An arginine projecting from a helix marked the site studied on this putative acetyltransferase from Micrococcales. It lay among other charged side chains, near a more hydrophobic patch that included the target's N-terminal strand. A 66-residue minibinder was modelled against this surface. All structures and outcomes described here were computed, and none was measured in an experiment.

Target sequence: MIGPLEALCSDAPTPDGVHLRQVTRDAEVRAMSEMVDEAFGDPASTRQADALLARLARNDGMELWVAETAGRMVGAGRLEPVPGTGFAGIWGGAVLEPYRGRGIYRALTAARAQSALTQGKTLAHSDSTEYSRPILERSGLVKVSTTTPYNWSR

Starting binder: QWYYADEALSRLEIDAMSKAELKRELKRVKKDYKKYGKLKDPEARKILLDYAKAHIDYLEEMIKQA

Computed backbone of the complex, before any changes:
């Protein structure tokens, strides 16, 4: 899905008691990756964290964002600004199941979109999932019929 | 206005690909580039061509490094 970053910032307040921040240090990136594995019901793995740390070391503008409440990481997202273009990728969004439906995913999306806007980007691109698609559609994302008919149900 | 691009991959996913996988993905995105070039809507055509070009450029760079 592709559309204006500004639309992702609209009507997306950070929930009470939730704090959003970037993470870059090894221990925090690994903690975020473990939380993401938990959110998807996946076995714990070091592969994602290793890949994220290697990419952070390239210093090409990738950002990792977490949502915290009561000292616990409960949500995450990745921003991938595309150098030399107006695009920024909105990827890797996850929220622990007990904390879903509270506006955390939307707040993480808005924080990443705002960071991309500050960097002079204008367009978001992202995948959609069963969890994320209704949220992104409420923010003005629409499916373009010219690309993938078999993805209509998403 | 929003658009849905076929089989969008993050750069993190591309970074994890083998050289053979990168070449296969490059072929796929080049087919999308041609398809997008035929869109009648000039705004959609430009946005999707620019999107696909950015992916092609990154894939070509990763193939050189692989």
């Amino acid at each position: 899905m592709i559309g204006p970053l500004e639309a992702l910032c609209s009507d997306a307040p950070t929930p009470d008691g939730v704090h959003l921040r970037q993470v870059t240090r090894d221990a925090e990136v690994r903690a975020m990756s473990e939380m993401v594995d938990e959110a998807f019901g996946d076995p714990a793995s070091t592969r994602q964290a290793d890949a994220l740390l290697a990419r952070l070391a390239r210093n090409d503008g990738m950002e990792l964002w977490v949502a915290e409440t009561a000292g616990r990481m409960v949500g995450a997202g990745r921003l991938e600004p595309v150098p030399g273009t107006g695009f920024a990728g909105i990827w890797g969004g996850a929220v622990l199941e007990p904390y879903r439906g509270r506006g955390i995913y939307r707040a993480l999306t808005a924080a990443r979109a705002q960071s991309a806007l500050t960097q002079g980007k204008t367009l978001a691109h992202s995948d959609s999932t069963e969890y994320s698609r209704p949220i992104l559609e409420r923010s003005g994302l629409v499916k373009v019929s010219t690309t993938t008919p078999y993805n209509w149900s998403r | 206005q929003w658009y849905y691009a076929d089989e969008a991959l993050s750069r993190l996913e591309i970074d994890a690909m083998s050289k053979a996988e990168l070449k296969r993905e490059l072929k796929r995105v080049k087919k999308d580039y041609k398809k997008y070039g035929k869109l009648k809507d000039p705004e959609a055509r430009k946005i999707l061509l620019d999107y696909a070009k950015a992916h092609i450029d990154y894939l070509e760079e990763m193939i050189k490094q692989a």

In the starting model, the binder's N-terminal loop ran along target M1 to P4. Its first helix faced target R55, R58, R78 and E80, while its third helix lay against target I2, F87, L123 and H125 and also reached R55. Each round mutated the working design, the best binder so far, and was compared with it.

Round 1 introduced W2Y and L12F, and the pair was predicted to be harmful. Binder W2 had rested against target I2, G3, P4 and L8, while L12 had fitted among target A51, L52 and R78. The variant could not be placed reliably. Tyrosine may have covered too little of the first patch, or phenylalanine may have crowded the second.

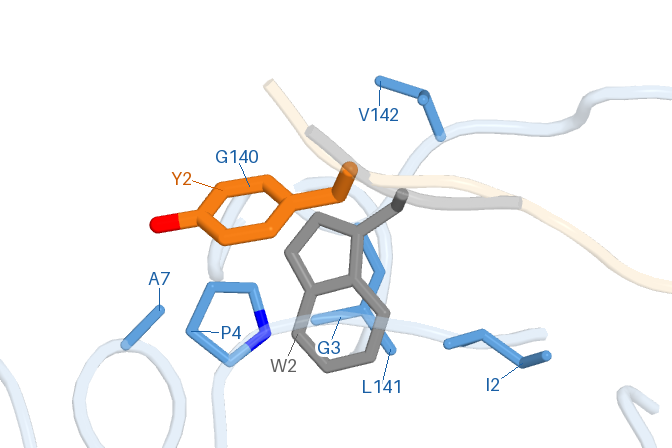
W2Y near target I2, G3, P4 and A7, with the old side chain in gray, the new one in orange and target residues in blue. In every panel, a dashed line is a polar contact in that particular model; the text goes by what most predictions agree on, which may be fewer bonds.

Round 2, S10A with R11L, was predicted to be strongly deleterious. Binder S10 had hydrogen-bonded to target R78 and touched W91. Binder R11 had lain against the like-charged target R55, with a backbone hydrogen bond to E80. Alanine removed a hydroxyl and leucine a charge, but without a dependable binding mode neither could be singled out.

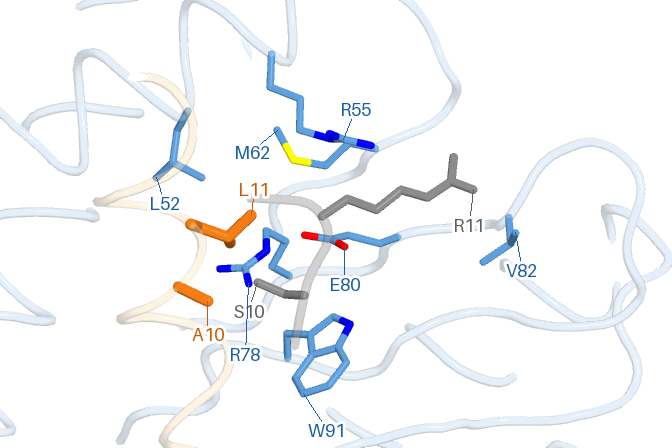
S10A and R11L laid onto the earlier pose, near target R55, R78, E80 and W91.

With D15E and L48S, round 3 underperformed in silico. Binder D15 had formed salt bridges with target R55 and R58, whereas L48 had only grazed target I2. The new placement was uncertain. Glutamate's extra length may have misplaced the charge, or serine may have weakened the binder's own helical packing.

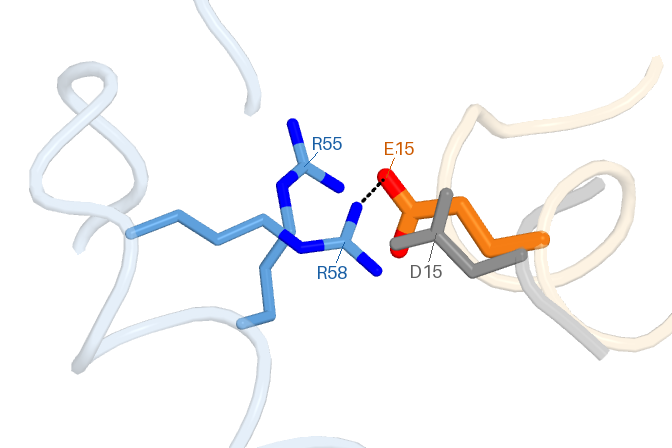
D15E beside target R55 and R58.

Round 4 combined Q1N and R11M, which together were predicted to be beneficial. Binder position 1 brushed target I2, G3 and P4 both before and after. In a shifted pose, M11 kept the backbone hydrogen bond to target E80 but left R55 to lie against E80 and V82. Relief of charge repulsion plus new nonpolar contact was a plausible explanation, although the mutations were not tested apart. Both entered the working design.

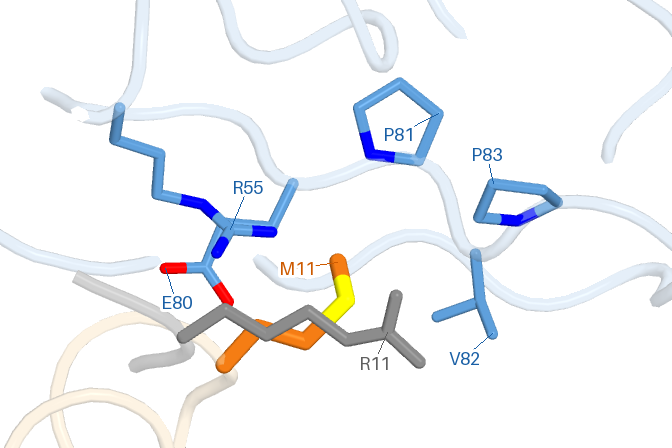
R11M with target R55, E80, P81, V82 and P83.

In round 5, L48N and Y51N were predicted to be very harmful. Binder L48 had been marginal to the interface, but the ring of Y51 had sat against target I2, F87 and H125. No trustworthy complex emerged. Small, polar asparagines probably could not replace that hydrophobic surface, and may also have destabilized the third helix.

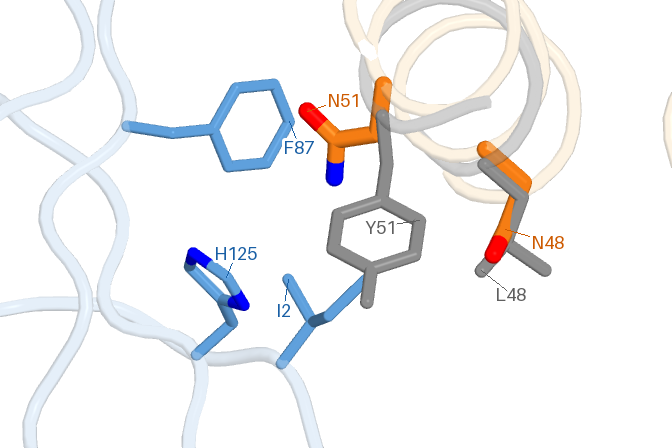
Y51N and L48N laid onto the earlier pose, near target I2, F87 and H125.

L12K and E13D, in round 6, underperformed badly in silico. Binder L12 had nestled among target A51, L52, R55 and R78, its backbone bonded to E80, while E13 had no lasting contact. The variant found no reliable position, possibly because lysine brought a positive charge into a hollow bordered by arginines.

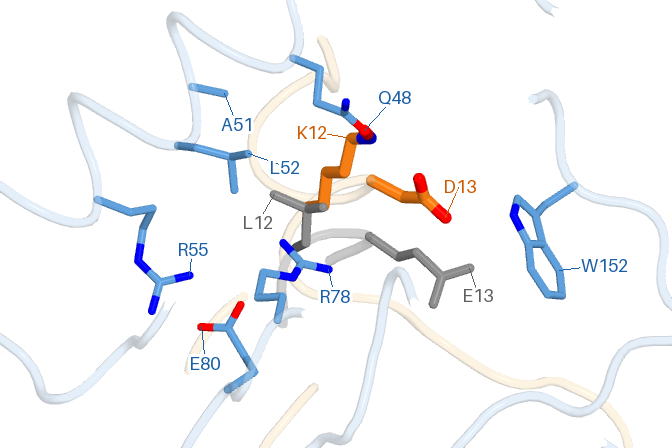
L12K and E13D near target A51, L52, R55, R78 and E80.

Round 7 made E25R and E60K, and the result outperformed the working design in silico by a wide margin. Neither position, on the binder's second and third helices respectively, touched the target steadily before or after. The pose nevertheless moved: binder L9 gained contact with target V82 and M11 with P83, while A5 left target I2 and S10 lost its hydrogen bond to R78. The mutations may have acted through overall charge or the binder's fold, but the contacts did not explain the size of the gain. Both were carried forward.

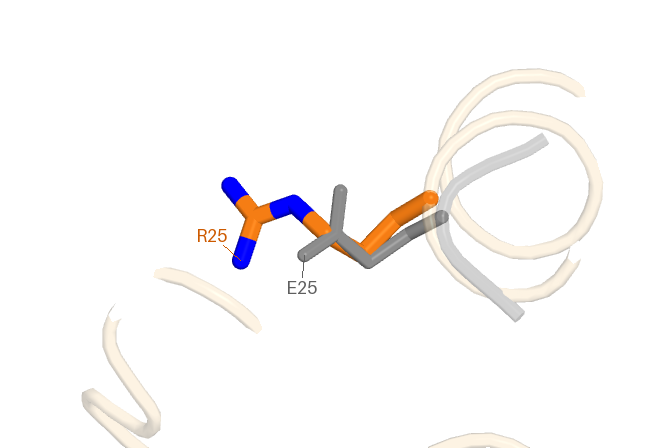
E25R, with no target residue close enough to be drawn.

Round 8 paired W2F with S10D and was predicted to be deleterious. Binder F2 touched target M1, G3 and Y131 but gave up the tryptophan's contacts with I2, P4 and L8. Binder D10 stayed against target W91 and gained a salt bridge to R78, yet sat close to the like-charged E80. Binder M11 also lost target P83, and Y58 its hydrogen bond to target R55. The new salt bridge apparently did not repay these costs.

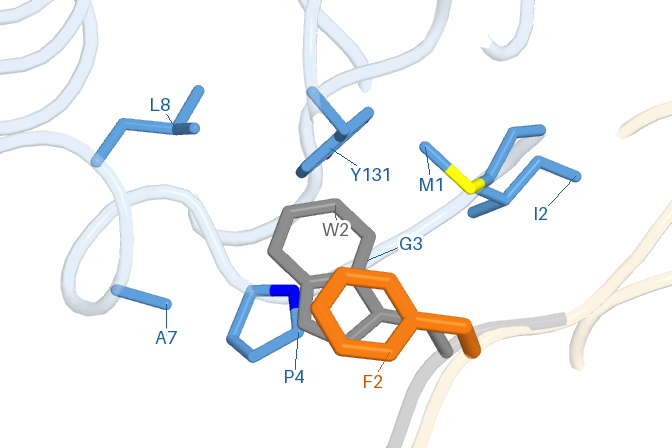
W2F with target M1, I2, G3, P4, L8 and Y131.

The round 9 mutations, L12V and Y58R, were predicted to be harmful. Binder V12 still touched target R55, R78 and E80, but lacked leucine's contacts with A51 and L52 and its backbone hydrogen bond, suggesting that valine was too short. At binder position 58, a hydrogen bond to target R55 gave way to a positive charge near target R55 and R58. Binder M11 also came away from target V82 and P83.

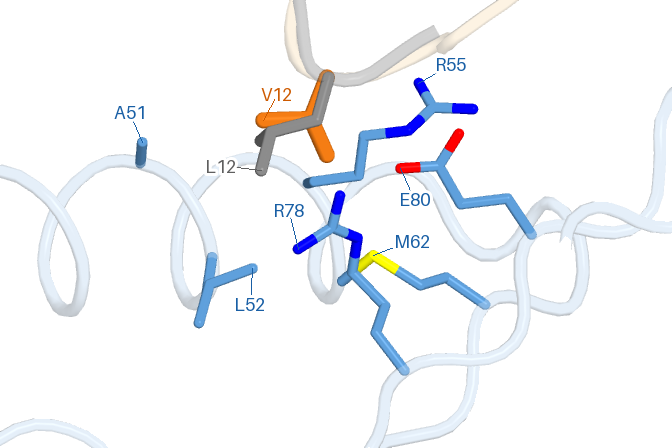
L12V among target A51, L52, R55, R78 and E80.

Round 10, D15R with R28Q, fell far short in silico. Binder R28, on the second helix, had made no steady contact, whereas D15 had paired with target R55 and R58. The complex could not be modelled with confidence, most plausibly because charge reversal turned that attraction into repulsion.

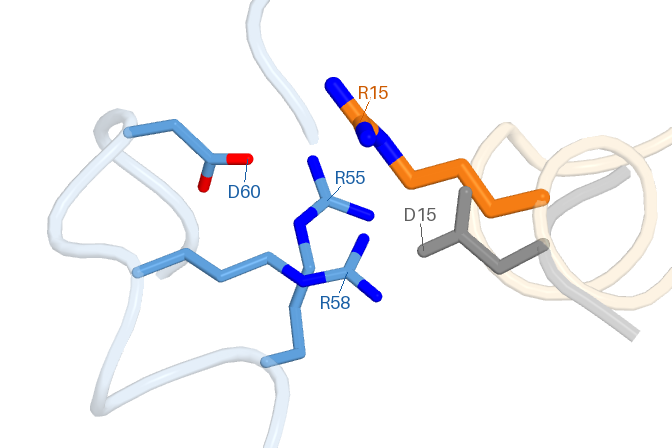
D15R near target R55, R58 and D60.

D15W and I47F followed in round 11 and were predicted to be highly deleterious. Tryptophan offered no negative charge for target R55 and R58, and phenylalanine added bulk where binder I47 had fitted against target I2 and L123. With the variant's position unresolved, either could have been responsible.

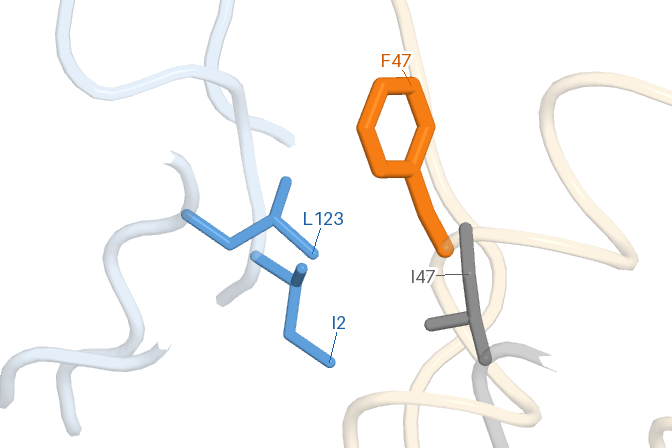
I47F beside target I2 and L123.

Round 12 tested N1Q and M62Q, a combination predicted to be neutral. Binder Q1 still skimmed target I2, G3 and P4, and now V142 as well. Binder position 62, previously without steady contact, just reached target R58. Such glancing contacts seemed to matter little, and the working design was unchanged.

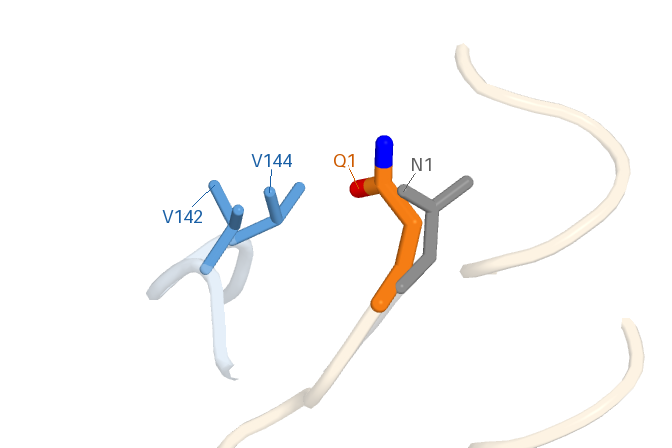
N1Q near target V142 and V144.

In round 13, D50F and Y51W greatly underperformed in silico. Binder D50 had leaned on target F87, and Y51 had contacted I2, F87 and H125, by now with a hydrogen bond to the histidine. No convincing arrangement was found, perhaps because enlarging both neighbours overfilled the space around target F87.

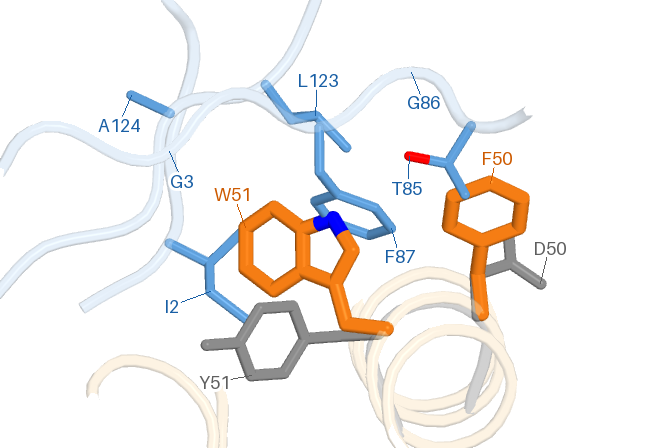
D50F and Y51W laid onto the earlier pose, near target I2, F87 and L123.

Round 14 combined Y3E with Y51W and was predicted to be severely harmful. Binder W51 kept the tyrosine's partners, including the hydrogen bond to target H125. However, binder E3 lost the backbone pairing with target I2 and touched V144 instead, and W2 left target I2, G3 and P4. In the shifted pose, binder A5 paired with the backbone of target S145 and S10 bonded to R78 again. The displaced loop was the likely cost, although either mutation could have moved it.

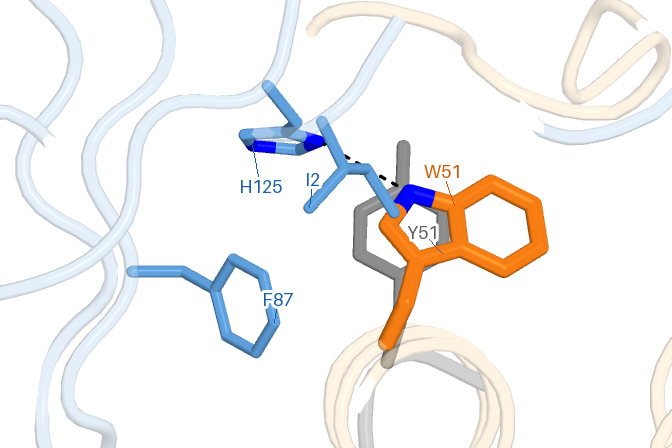
Y51W with target I2, F87 and H125.

D6H and Y58F, in round 15, underperformed in silico. Binder position 6 made no steady contact either way. Lacking the hydroxyl, binder F58 lost the hydrogen bond to target R55 and only grazed it. Binder D15 gained packing against that arginine, while Y4 left target M1. The missing hydroxyl was the most direct explanation, though it was not isolated.

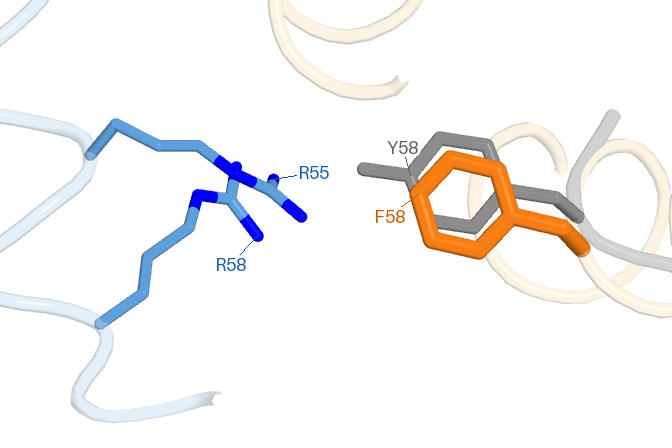
Y58F near target R55 and R58.

Round 16 brought Y3F and D15N, which were predicted to be deleterious. Binder F3 preserved the backbone pairing with target I2, but N15 made only faint contact with target R55 and R58 in place of the salt bridges. Binder I47 also lost target L123, and Y58 its bond to target R55. Since asparagine resembles aspartate in size, the result pointed to the value of the charge.

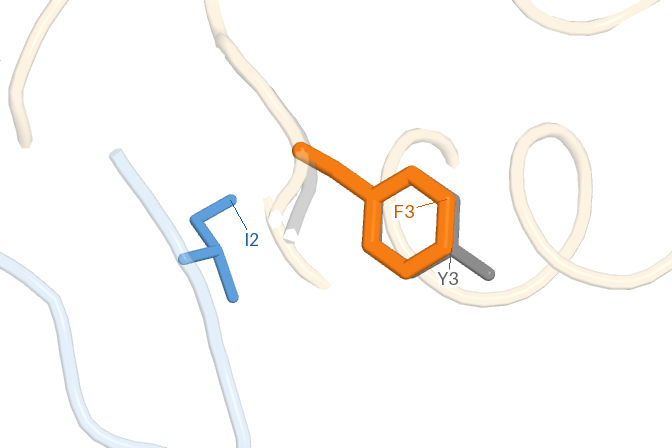
Y3F alongside target I2.

For round 17, D6H and M11K were predicted to be very harmful. Binder H6 again stayed clear of the target. Binder K11 gave up methionine's contacts with target E80, V82 and P83, lying against R55 and hydrogen-bonding to the backbone of P81. This returned a positive charge to the neighbourhood of target R55, as in the starting design, and probably contributed to the decline.

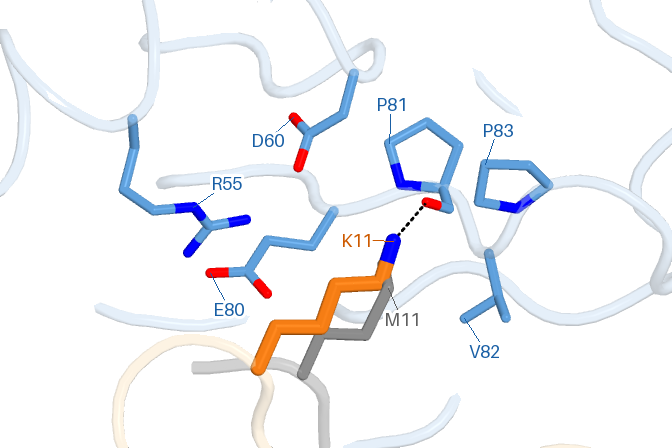
M11K with target R55, E80, P81, V82 and P83.

Round 18, N1D with Y51K, underperformed heavily in silico, and the variant had no credible placement. Binder N1 had been peripheral, so suspicion fell mainly on lysine, a charged, flexible substitute for the ring that Y51 had set against target I2, F87 and H125.

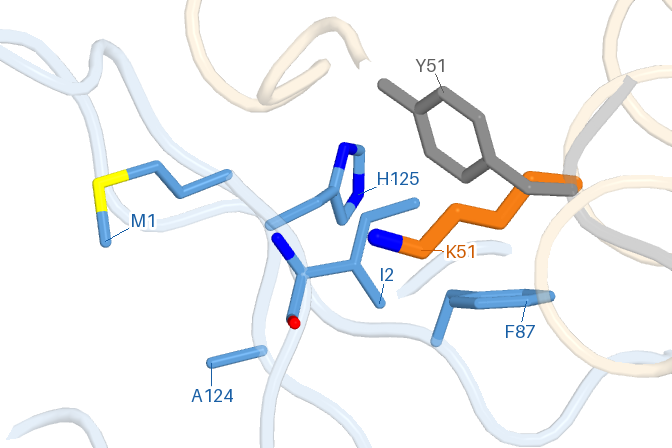
Y51K laid onto the earlier pose, near target I2, F87 and H125.

The best design overall was that of round 7, carrying Q1N, R11M, E25R and E60K. It far outperformed the starting binder in silico, and its interface was predicted with confidence.

Final binder: NWYYADEALSMLEIDAMSKAELKRRLKRVKKDYKKYGKLKDPEARKILLDYAKAHIDYLKEMIKQA

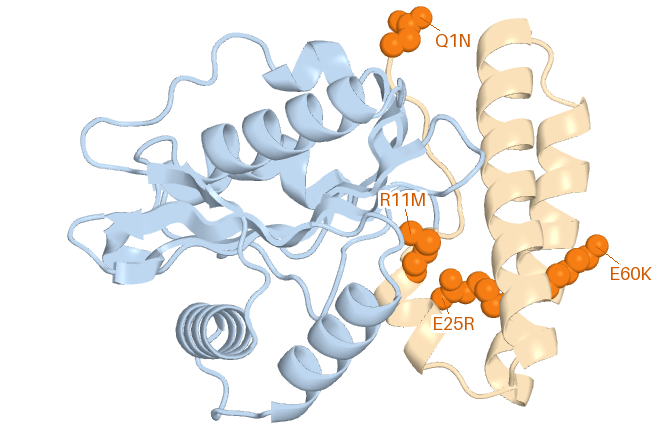
The final complex, with the target in pale blue, the binder in pale orange and side chains that differ from the start as orange spheres.

Because mutations came in pairs, preferences at single positions remained inferences. On the hydrophobic side, the predictions favored a broad tryptophan at binder position 2 over target M1 to P4 and L8, with the backbone of binder Y3 paired to target I2. They also favored binder I47 against target I2 and L123, and a tyrosine at binder position 51 against target I2, F87 and H125. On the charged side, they favored leucine at binder position 12 reaching target A51 and L52, aspartate at 15 for target R55 and R58, and a tyrosine hydroxyl at 58 for target R55. Binder position 11 did best as methionine, lying along target E80, V82 and P83, and the basic pair R25 and K60 was preferred away from the interface. The predictions argued against positive charge at binder positions 11, 12, 15 and 58, near the target's arginines, and against shrinking or enlarging the side chains at 2, 12, 47 and 51.